The target was the biphenyl-2,3-diol 1,2-dioxygenase III-related protein from Citrobacter.

Target sequence (residues written without a prefix): MDITMIDHLDHLVLTTNHEEACVRFYVELLGMRLETFAQGRKAFVFGNQKINLHIRGKEFEPKAYAPTPGALDLCFITTRTLEEVTETFQTHGVEIIEGPVARTGATGPIRSVYVRDPDLNLIEIAVYPADART

Starting antibody Fv (heavy chain H:, light chain L:, each numbered sequentially): VH: QVQLQESGPGLVKPSQTLSLTCSFSGFSLSTSGVAVGWIRQPSGKGLEWLAHIYGNGHANYNPSLKSRLTISKDTSKNQVSLKITSVTAADTAVYFCAHFDWFYGAADYWGQGTLVTVSS VL: DIQMTQSTSSLSASVGDRVTITCRASQSLSNFLNWYQQKPGKAVKLLIYYASSLQSGVPSRFSGSGSGTDYTLTISSLQQEDFATYFCQQYMKGRMTFGQGTKLEIK

Every structure and binding outcome here came from computational prediction, and none was measured.

## Step 1: H:Tyr54, L:Phe32, L:Lys93

The starting design was the first template and received H:p.Tyr54Gln + L:p.Phe32Tyr + L:p.Lys93Arg. H:Tyr54 had rested against the target's His92 and Gly93, and L:Phe32 against Val23 and Arg24, while the L:Lys93 backbone hydrogen-bonded to Glu28. Predicted affinity fell sharply. The variant could not be placed reliably on the target, so no contacts explained the loss.

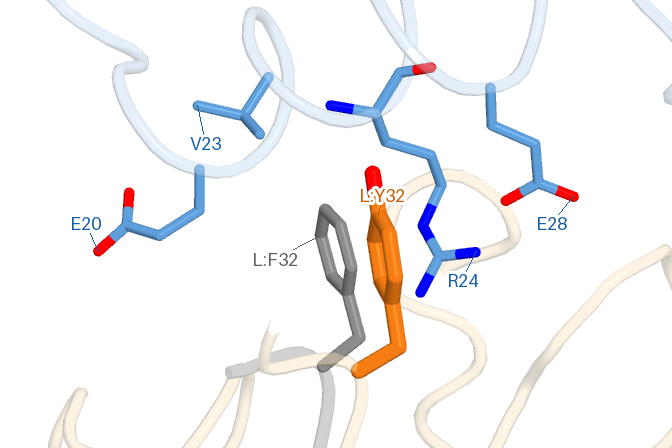
L:p.Phe32Tyr overlaid on the template pose (old side chain gray, new orange), with target Glu20, Val23, Arg24 and Glu28 in blue. These views use one predicted model apiece and draw its polar contacts as dashes; the text follows the consensus of the predictions, so the two can differ.

## Step 2: H:Phe103, L:Tyr91, L:Gly94

Next came H:p.Phe103Tyr + L:p.Tyr91Arg + L:p.Gly94Glu. H:Phe103 had contacted Ala21, Phe25 and Pro118, and its backbone, like that of L:Tyr91, hydrogen-bonded to Arg24. L:Gly94 had grazed Glu28. Predicted binding was reduced. H:Tyr103 kept only Pro118 and H:Trp102 lost Val94, although L:Glu94 reached His92. L:Arg91 retained the backbone bond but brought positive charge near Arg24. Both repulsion and a hydroxyl in a nonpolar patch may have contributed.

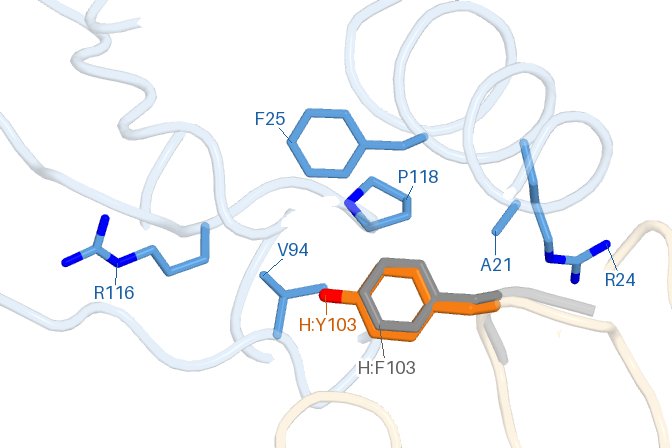
H:p.Phe103Tyr beside target Ala21, Phe25, Val94 and Pro118.

## Step 3: H:His58, H:Phe103

H:p.His58Ala + H:p.Phe103Asn replaced one ring lying against Gln90 and Thr91 and another against Ala21, Phe25 and Pro118. The pair was predicted to be strongly deleterious. No dependable pose emerged, possibly because alanine offered little surface and polar asparagine suited the hydrophobic patch poorly.

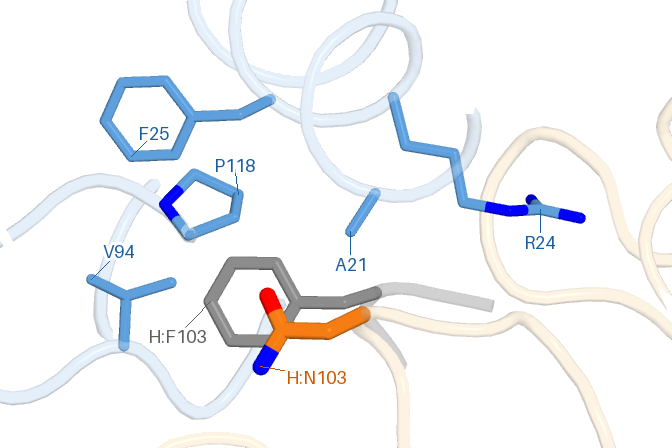
H:p.Phe103Asn with target Ala21, Arg24, Phe25 and Pro118.

## Step 4: H:Trp102, L:Met92

This step tested H:p.Trp102Gly + L:p.Met92Leu. H:Trp102 had nestled among Arg24, Phe25, Leu29, His92 and Val94, with a backbone hydrogen bond to Arg24, whereas L:Met92 only brushed Glu28. By the model, the variant was far less likely to bind, and its placement was uncertain. Losing the broad indole surface was the likelier cause, though it was not tested alone.

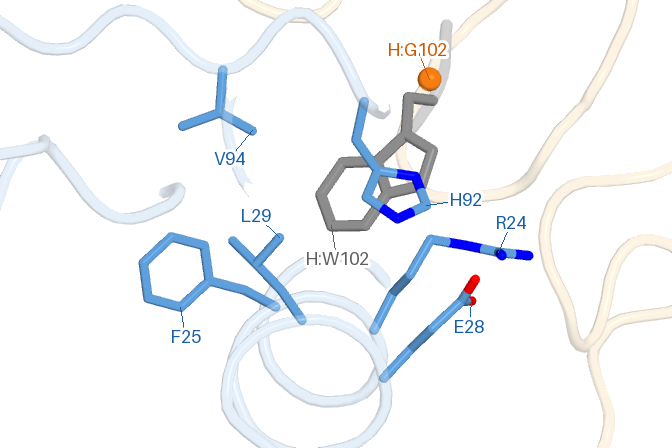
H:p.Trp102Gly overlaid on the template pose, among target Arg24, Phe25, Leu29, His92 and Val94.

## Step 5: H:Asn56, H:Tyr104

Before H:p.Asn56Ser + H:p.Tyr104Phe, H:Asn56 had hydrogen-bonded to the Gln90 backbone, and H:Tyr104 had bonded to His18 while leaning on Glu20 and Ala21. Predicted affinity decreased. H:Ser56 made no lasting contact, and H:Phe104 merely skimmed Ala21 and Arg24. Serine was probably too short to reach its partner, and phenylalanine lacked a hydroxyl for His18.

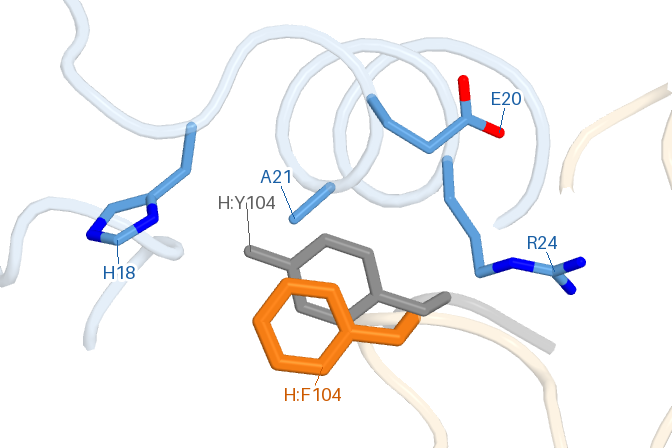
H:p.Tyr104Phe near target His18, Glu20, Ala21 and Arg24.

## Step 6: H:Trp102, L:Met92

H:p.Trp102Tyr + L:p.Met92Val changed the indole set among Arg24, Phe25, Leu29, His92 and Val94, and the methionine that grazed Glu28. Predicted affinity rose, and this variant became the template. H:Tyr102 gave up Phe25 but kept the other contacts and added a hydrogen bond to Glu28, while H:Phe103 gained Val94. L:Val92 remained marginal. A ring that both filled the site and offered a hydroxyl to the carboxylate plausibly helped, although the substitutions were not separated.

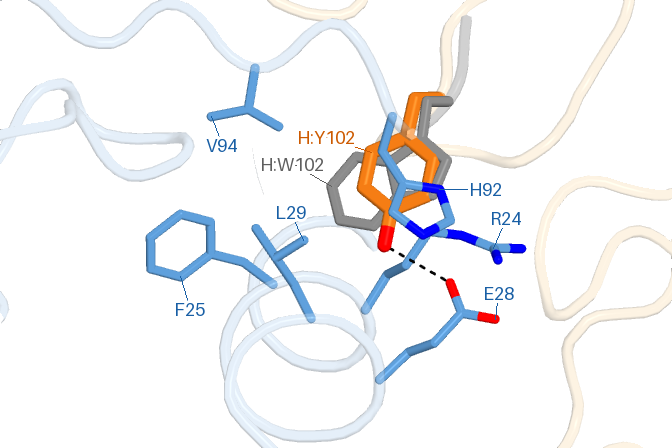
H:p.Trp102Tyr with target Arg24, Glu28, Leu29, His92 and Val94.

## Step 7: H:Tyr104, H:Gly105, L:Ser53

The new template received H:p.Tyr104Met + H:p.Gly105Ser + L:p.Ser53Ile. H:Tyr104 had engaged His18, Glu20 and Ala21, H:Gly105 had brushed Arg24, and L:Ser53 had hydrogen-bonded to Glu20. Predicted binding was greatly reduced. H:Met104 found no stable partner, and L:Ile53 touched Glu20 without bonding. H:Ser105 hydrogen-bonded to Arg24, but the backbones of H:Tyr102 and H:Phe103 no longer did. The new bond apparently could not offset the disrupted polar network.

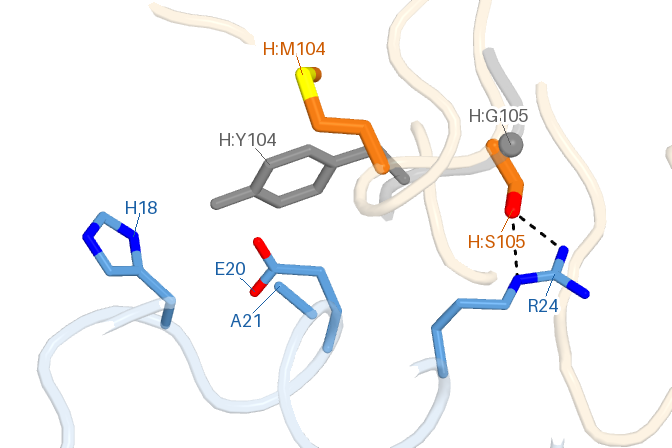
H:p.Tyr104Met + H:p.Gly105Ser beside target His18, Glu20, Ala21 and Arg24.

## Step 8: H:Phe103, L:Tyr91

H:p.Phe103Leu + L:p.Tyr91Phe altered residues whose backbones bonded to Arg24. The H:Phe103 ring had also covered Ala21, Phe25 and Val94. Predicted affinity fell steeply, leaving no trustworthy pose. Leucine preserved hydrophobicity but not the flat ring, so shape may have mattered, as may the lost L:Tyr91 hydroxyl.

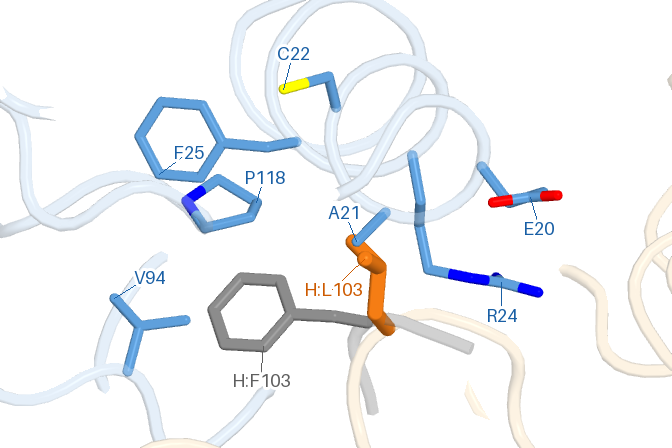
H:p.Phe103Leu overlaid on the template pose, with target Ala21, Arg24, Phe25 and Val94.

## Step 9: H:Ser32, H:Tyr104, H:Gly105

The substitutions were H:p.Ser32Ala + H:p.Tyr104Val + H:p.Gly105Gln. H:Ser32 had lain against Glu95 and bonded to its backbone, H:Tyr104 had bonded to His18, and H:Gly105 had skimmed Arg24. The combination was predicted to be highly deleterious. The binding geometry was unresolved, but removing the hydroxyls and enlarging a loop glycine were each plausible costs.

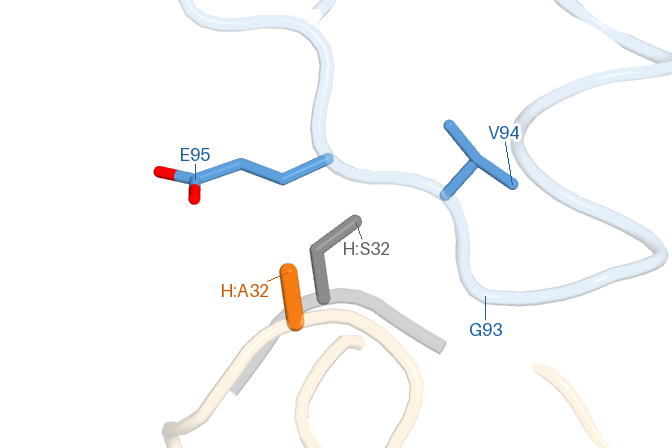
H:p.Ser32Ala overlaid on the template pose, near target Gly93, Val94 and Glu95.

## Step 10: H:Tyr104, L:Val92, L:Gly94

H:p.Tyr104Asn + L:p.Val92Lys + L:p.Gly94Thr replaced the partner of His18, Glu20 and Ala21, along with residues lightly touching Glu28 and His92, respectively. The model rated this variant less likely to bind. L:Lys92 formed a salt bridge with Glu28, and H:Phe103 and L:Phe32 gained packing, while L:Thr94 stayed peripheral. However, H:Asn104 only grazed Ala21, H:Tyr102 lost Val94 and its Glu28 bond, and H:Phe103 lost its Arg24 bond. These losses seemingly outweighed the new charge pair.

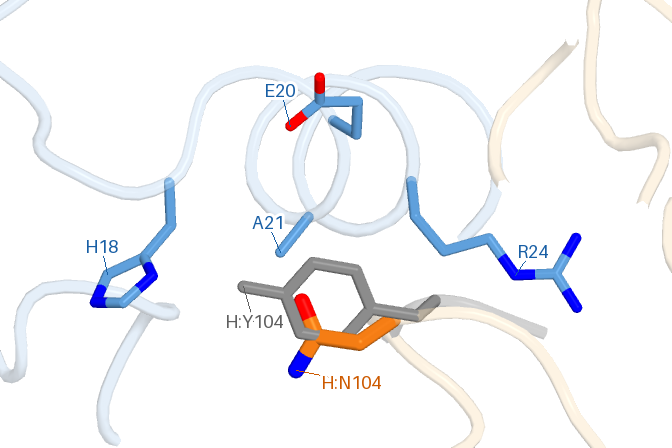
H:p.Tyr104Asn with target His18, Glu20, Ala21 and Arg24.

## Step 11: H:Tyr54, H:Phe103, L:Phe32

H:p.Tyr54Asn + H:p.Phe103Val + L:p.Phe32Glu exchanged three aromatic residues. H:Tyr54 had met His92 and Gly93; H:Phe103, Ala21, Phe25 and Val94; and L:Phe32, Val23 and Arg24. Predicted affinity decreased markedly. No convincing complex was modelled, perhaps because smaller or charged side chains could not replace the rings' packing.

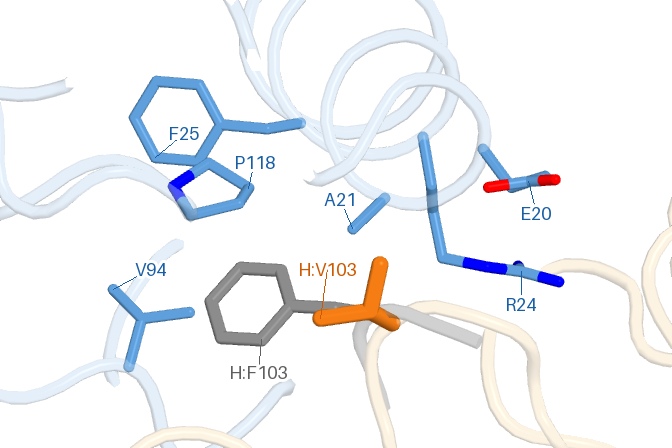
H:p.Phe103Val overlaid on the template pose, beside target Ala21, Phe25, Val94 and Pro118.

## Step 12: H:Ser32, H:Tyr54, H:Tyr102

H:p.Ser32Asn + H:p.Tyr54Thr + H:p.Tyr102Trp followed. H:Ser32 had bonded to the Glu95 backbone, H:Tyr54 had covered His92 and Gly93, and H:Tyr102 had bonded to Arg24 and Glu28. Predicted binding was much reduced, with no reliable pose. Tryptophan had supported a pose in the starting design, so the reversion alone seemed an insufficient explanation.

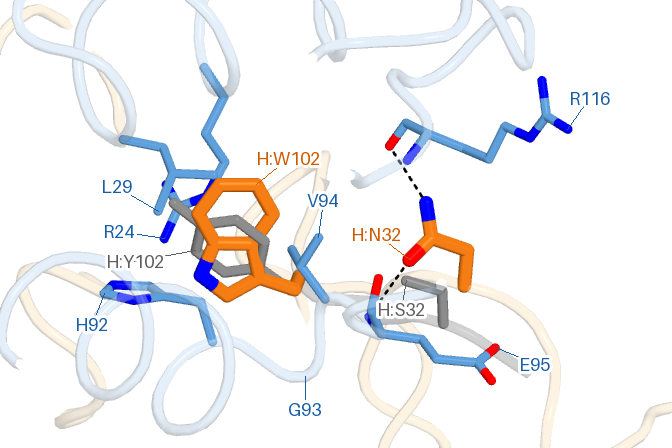
H:p.Tyr102Trp + H:p.Ser32Asn with target Arg24, Leu29, His92, Val94 and Glu95.

## Step 13: H:Ser32, H:His58

H:p.Ser32Leu + H:p.His58Ser changed the serine bonded to the Glu95 backbone and the histidine resting on Gln90 and Thr91. By the model, binding became far less likely, and the variant had no well-defined placement. Leucine's side chain could not hydrogen-bond and serine offered less surface than histidine, so either might have been responsible.

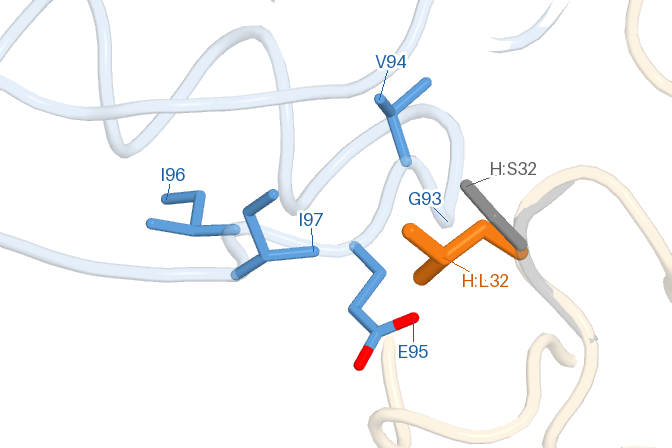
H:p.Ser32Leu overlaid on the template pose, near target Gly93, Val94, Glu95 and Ile96.

## Step 14: H:Tyr54, H:Ala107, H:Asp108

In H:p.Tyr54His + H:p.Ala107Ser + H:p.Asp108Asn, only the tyrosine had been in steady contact with the target, at His92 and Gly93. Predicted affinity increased, and the variant became the template. H:His54 kept that packing and hydrogen-bonded to the His92 backbone. H:Asn60 gained a bond to the Thr91 backbone, although H:Phe103 lost its bond to Arg24. A compact polar ring probably suited this exposed backbone. H:Ser107 and H:Asn108 made no lasting contact, but indirect contributions could not be excluded.

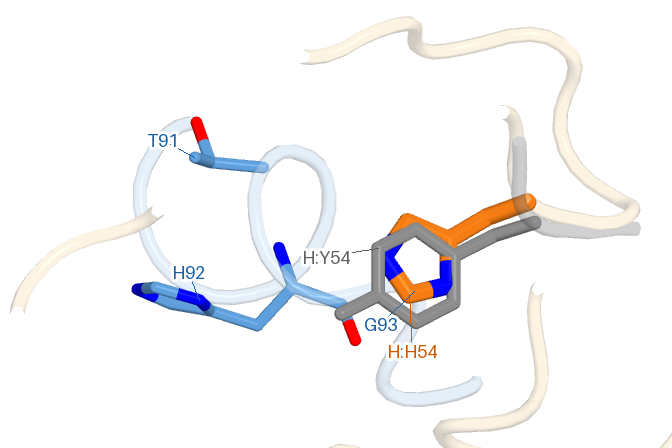
H:p.Tyr54His beside target Thr91, His92 and Gly93.

## Step 15: H:Tyr104, L:Ser30, L:Gln55

This template received H:p.Tyr104Phe + L:p.Ser30Tyr + L:p.Gln55Ala. H:Tyr104 had bonded to His18 and touched Ala21, while neither light-chain residue had a steady target partner. Predicted affinity fell. H:Phe104 kept Ala21 but lost His18, and the light-chain replacements added no contact. As in step 5, the missing hydroxyl was a likely cause.

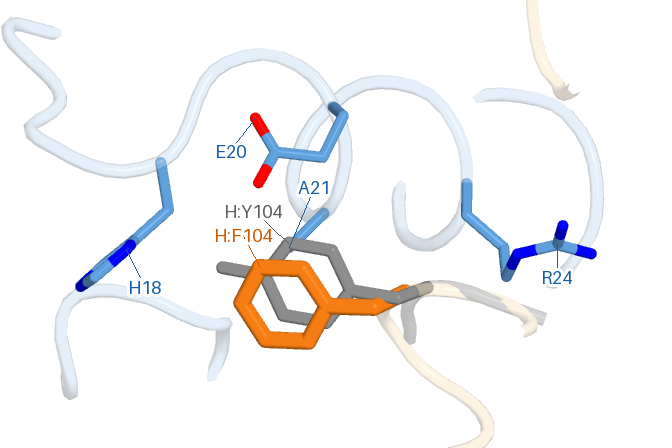
H:p.Tyr104Phe with target His18, Glu20, Ala21 and Arg24.

## What the predictions favored

The best design came from step 14 and carried H:p.Tyr54His + H:p.Trp102Tyr + H:p.Ala107Ser + H:p.Asp108Asn + L:p.Met92Val. Its predicted binding was greatly improved over the start, and its interface was modelled with confidence.

Final sequence: VH: QVQLQESGPGLVKPSQTLSLTCSFSGFSLSTSGVAVGWIRQPSGKGLEWLAHIHGNGHANYNPSLKSRLTISKDTSKNQVSLKITSVTAADTAVYFCAHFDYFYGASNYWGQGTLVTVSS VL: DIQMTQSTSSLSASVGDRVTITCRASQSLSNFLNWYQQKPGKAVKLLIYYASSLQSGVPSRFSGSGSGTDYTLTISSLQQEDFATYFCQQYVKGRMTFGQGTKLEIK

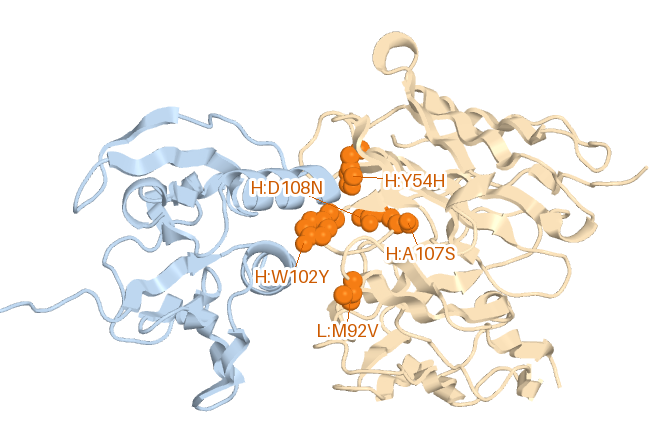
The final complex, with the target pale blue, the binder pale orange and side chains differing from the start as orange spheres.

Because substitutions always came in groups, preferences at single positions remained inferences. The predictions favored an aromatic core in the third heavy-chain binding loop. H:Tyr102 packed among Arg24, Leu29, His92 and Val94 while bonding to Glu28. H:Phe103 supplied a nonpolar ring for Ala21, Phe25 and Val94, and H:Tyr104 supplied a hydroxyl for His18.

Along the target's stretch from Gln90 to Glu95, the model favored polar side chains that could reach the backbone (H:Ser32, H:His54, H:Asn56 and H:Asn60), supported by the H:Gly33 backbone and the H:His58 ring. On the helix from Glu20 to Glu28, the best design retained aromatic packing from L:Phe32, L:Tyr49 and L:Tyr50, a hydrogen bond from L:Ser53, and backbone bonds from L:Tyr91 and L:Lys93.

The predictions disfavored combinations that removed the core rings, replaced H:Ser32 or H:His58, stripped the H:Tyr104 hydroxyl, added polarity at H:Phe103, enlarged H:Gly105 or placed positive charge beside Arg24.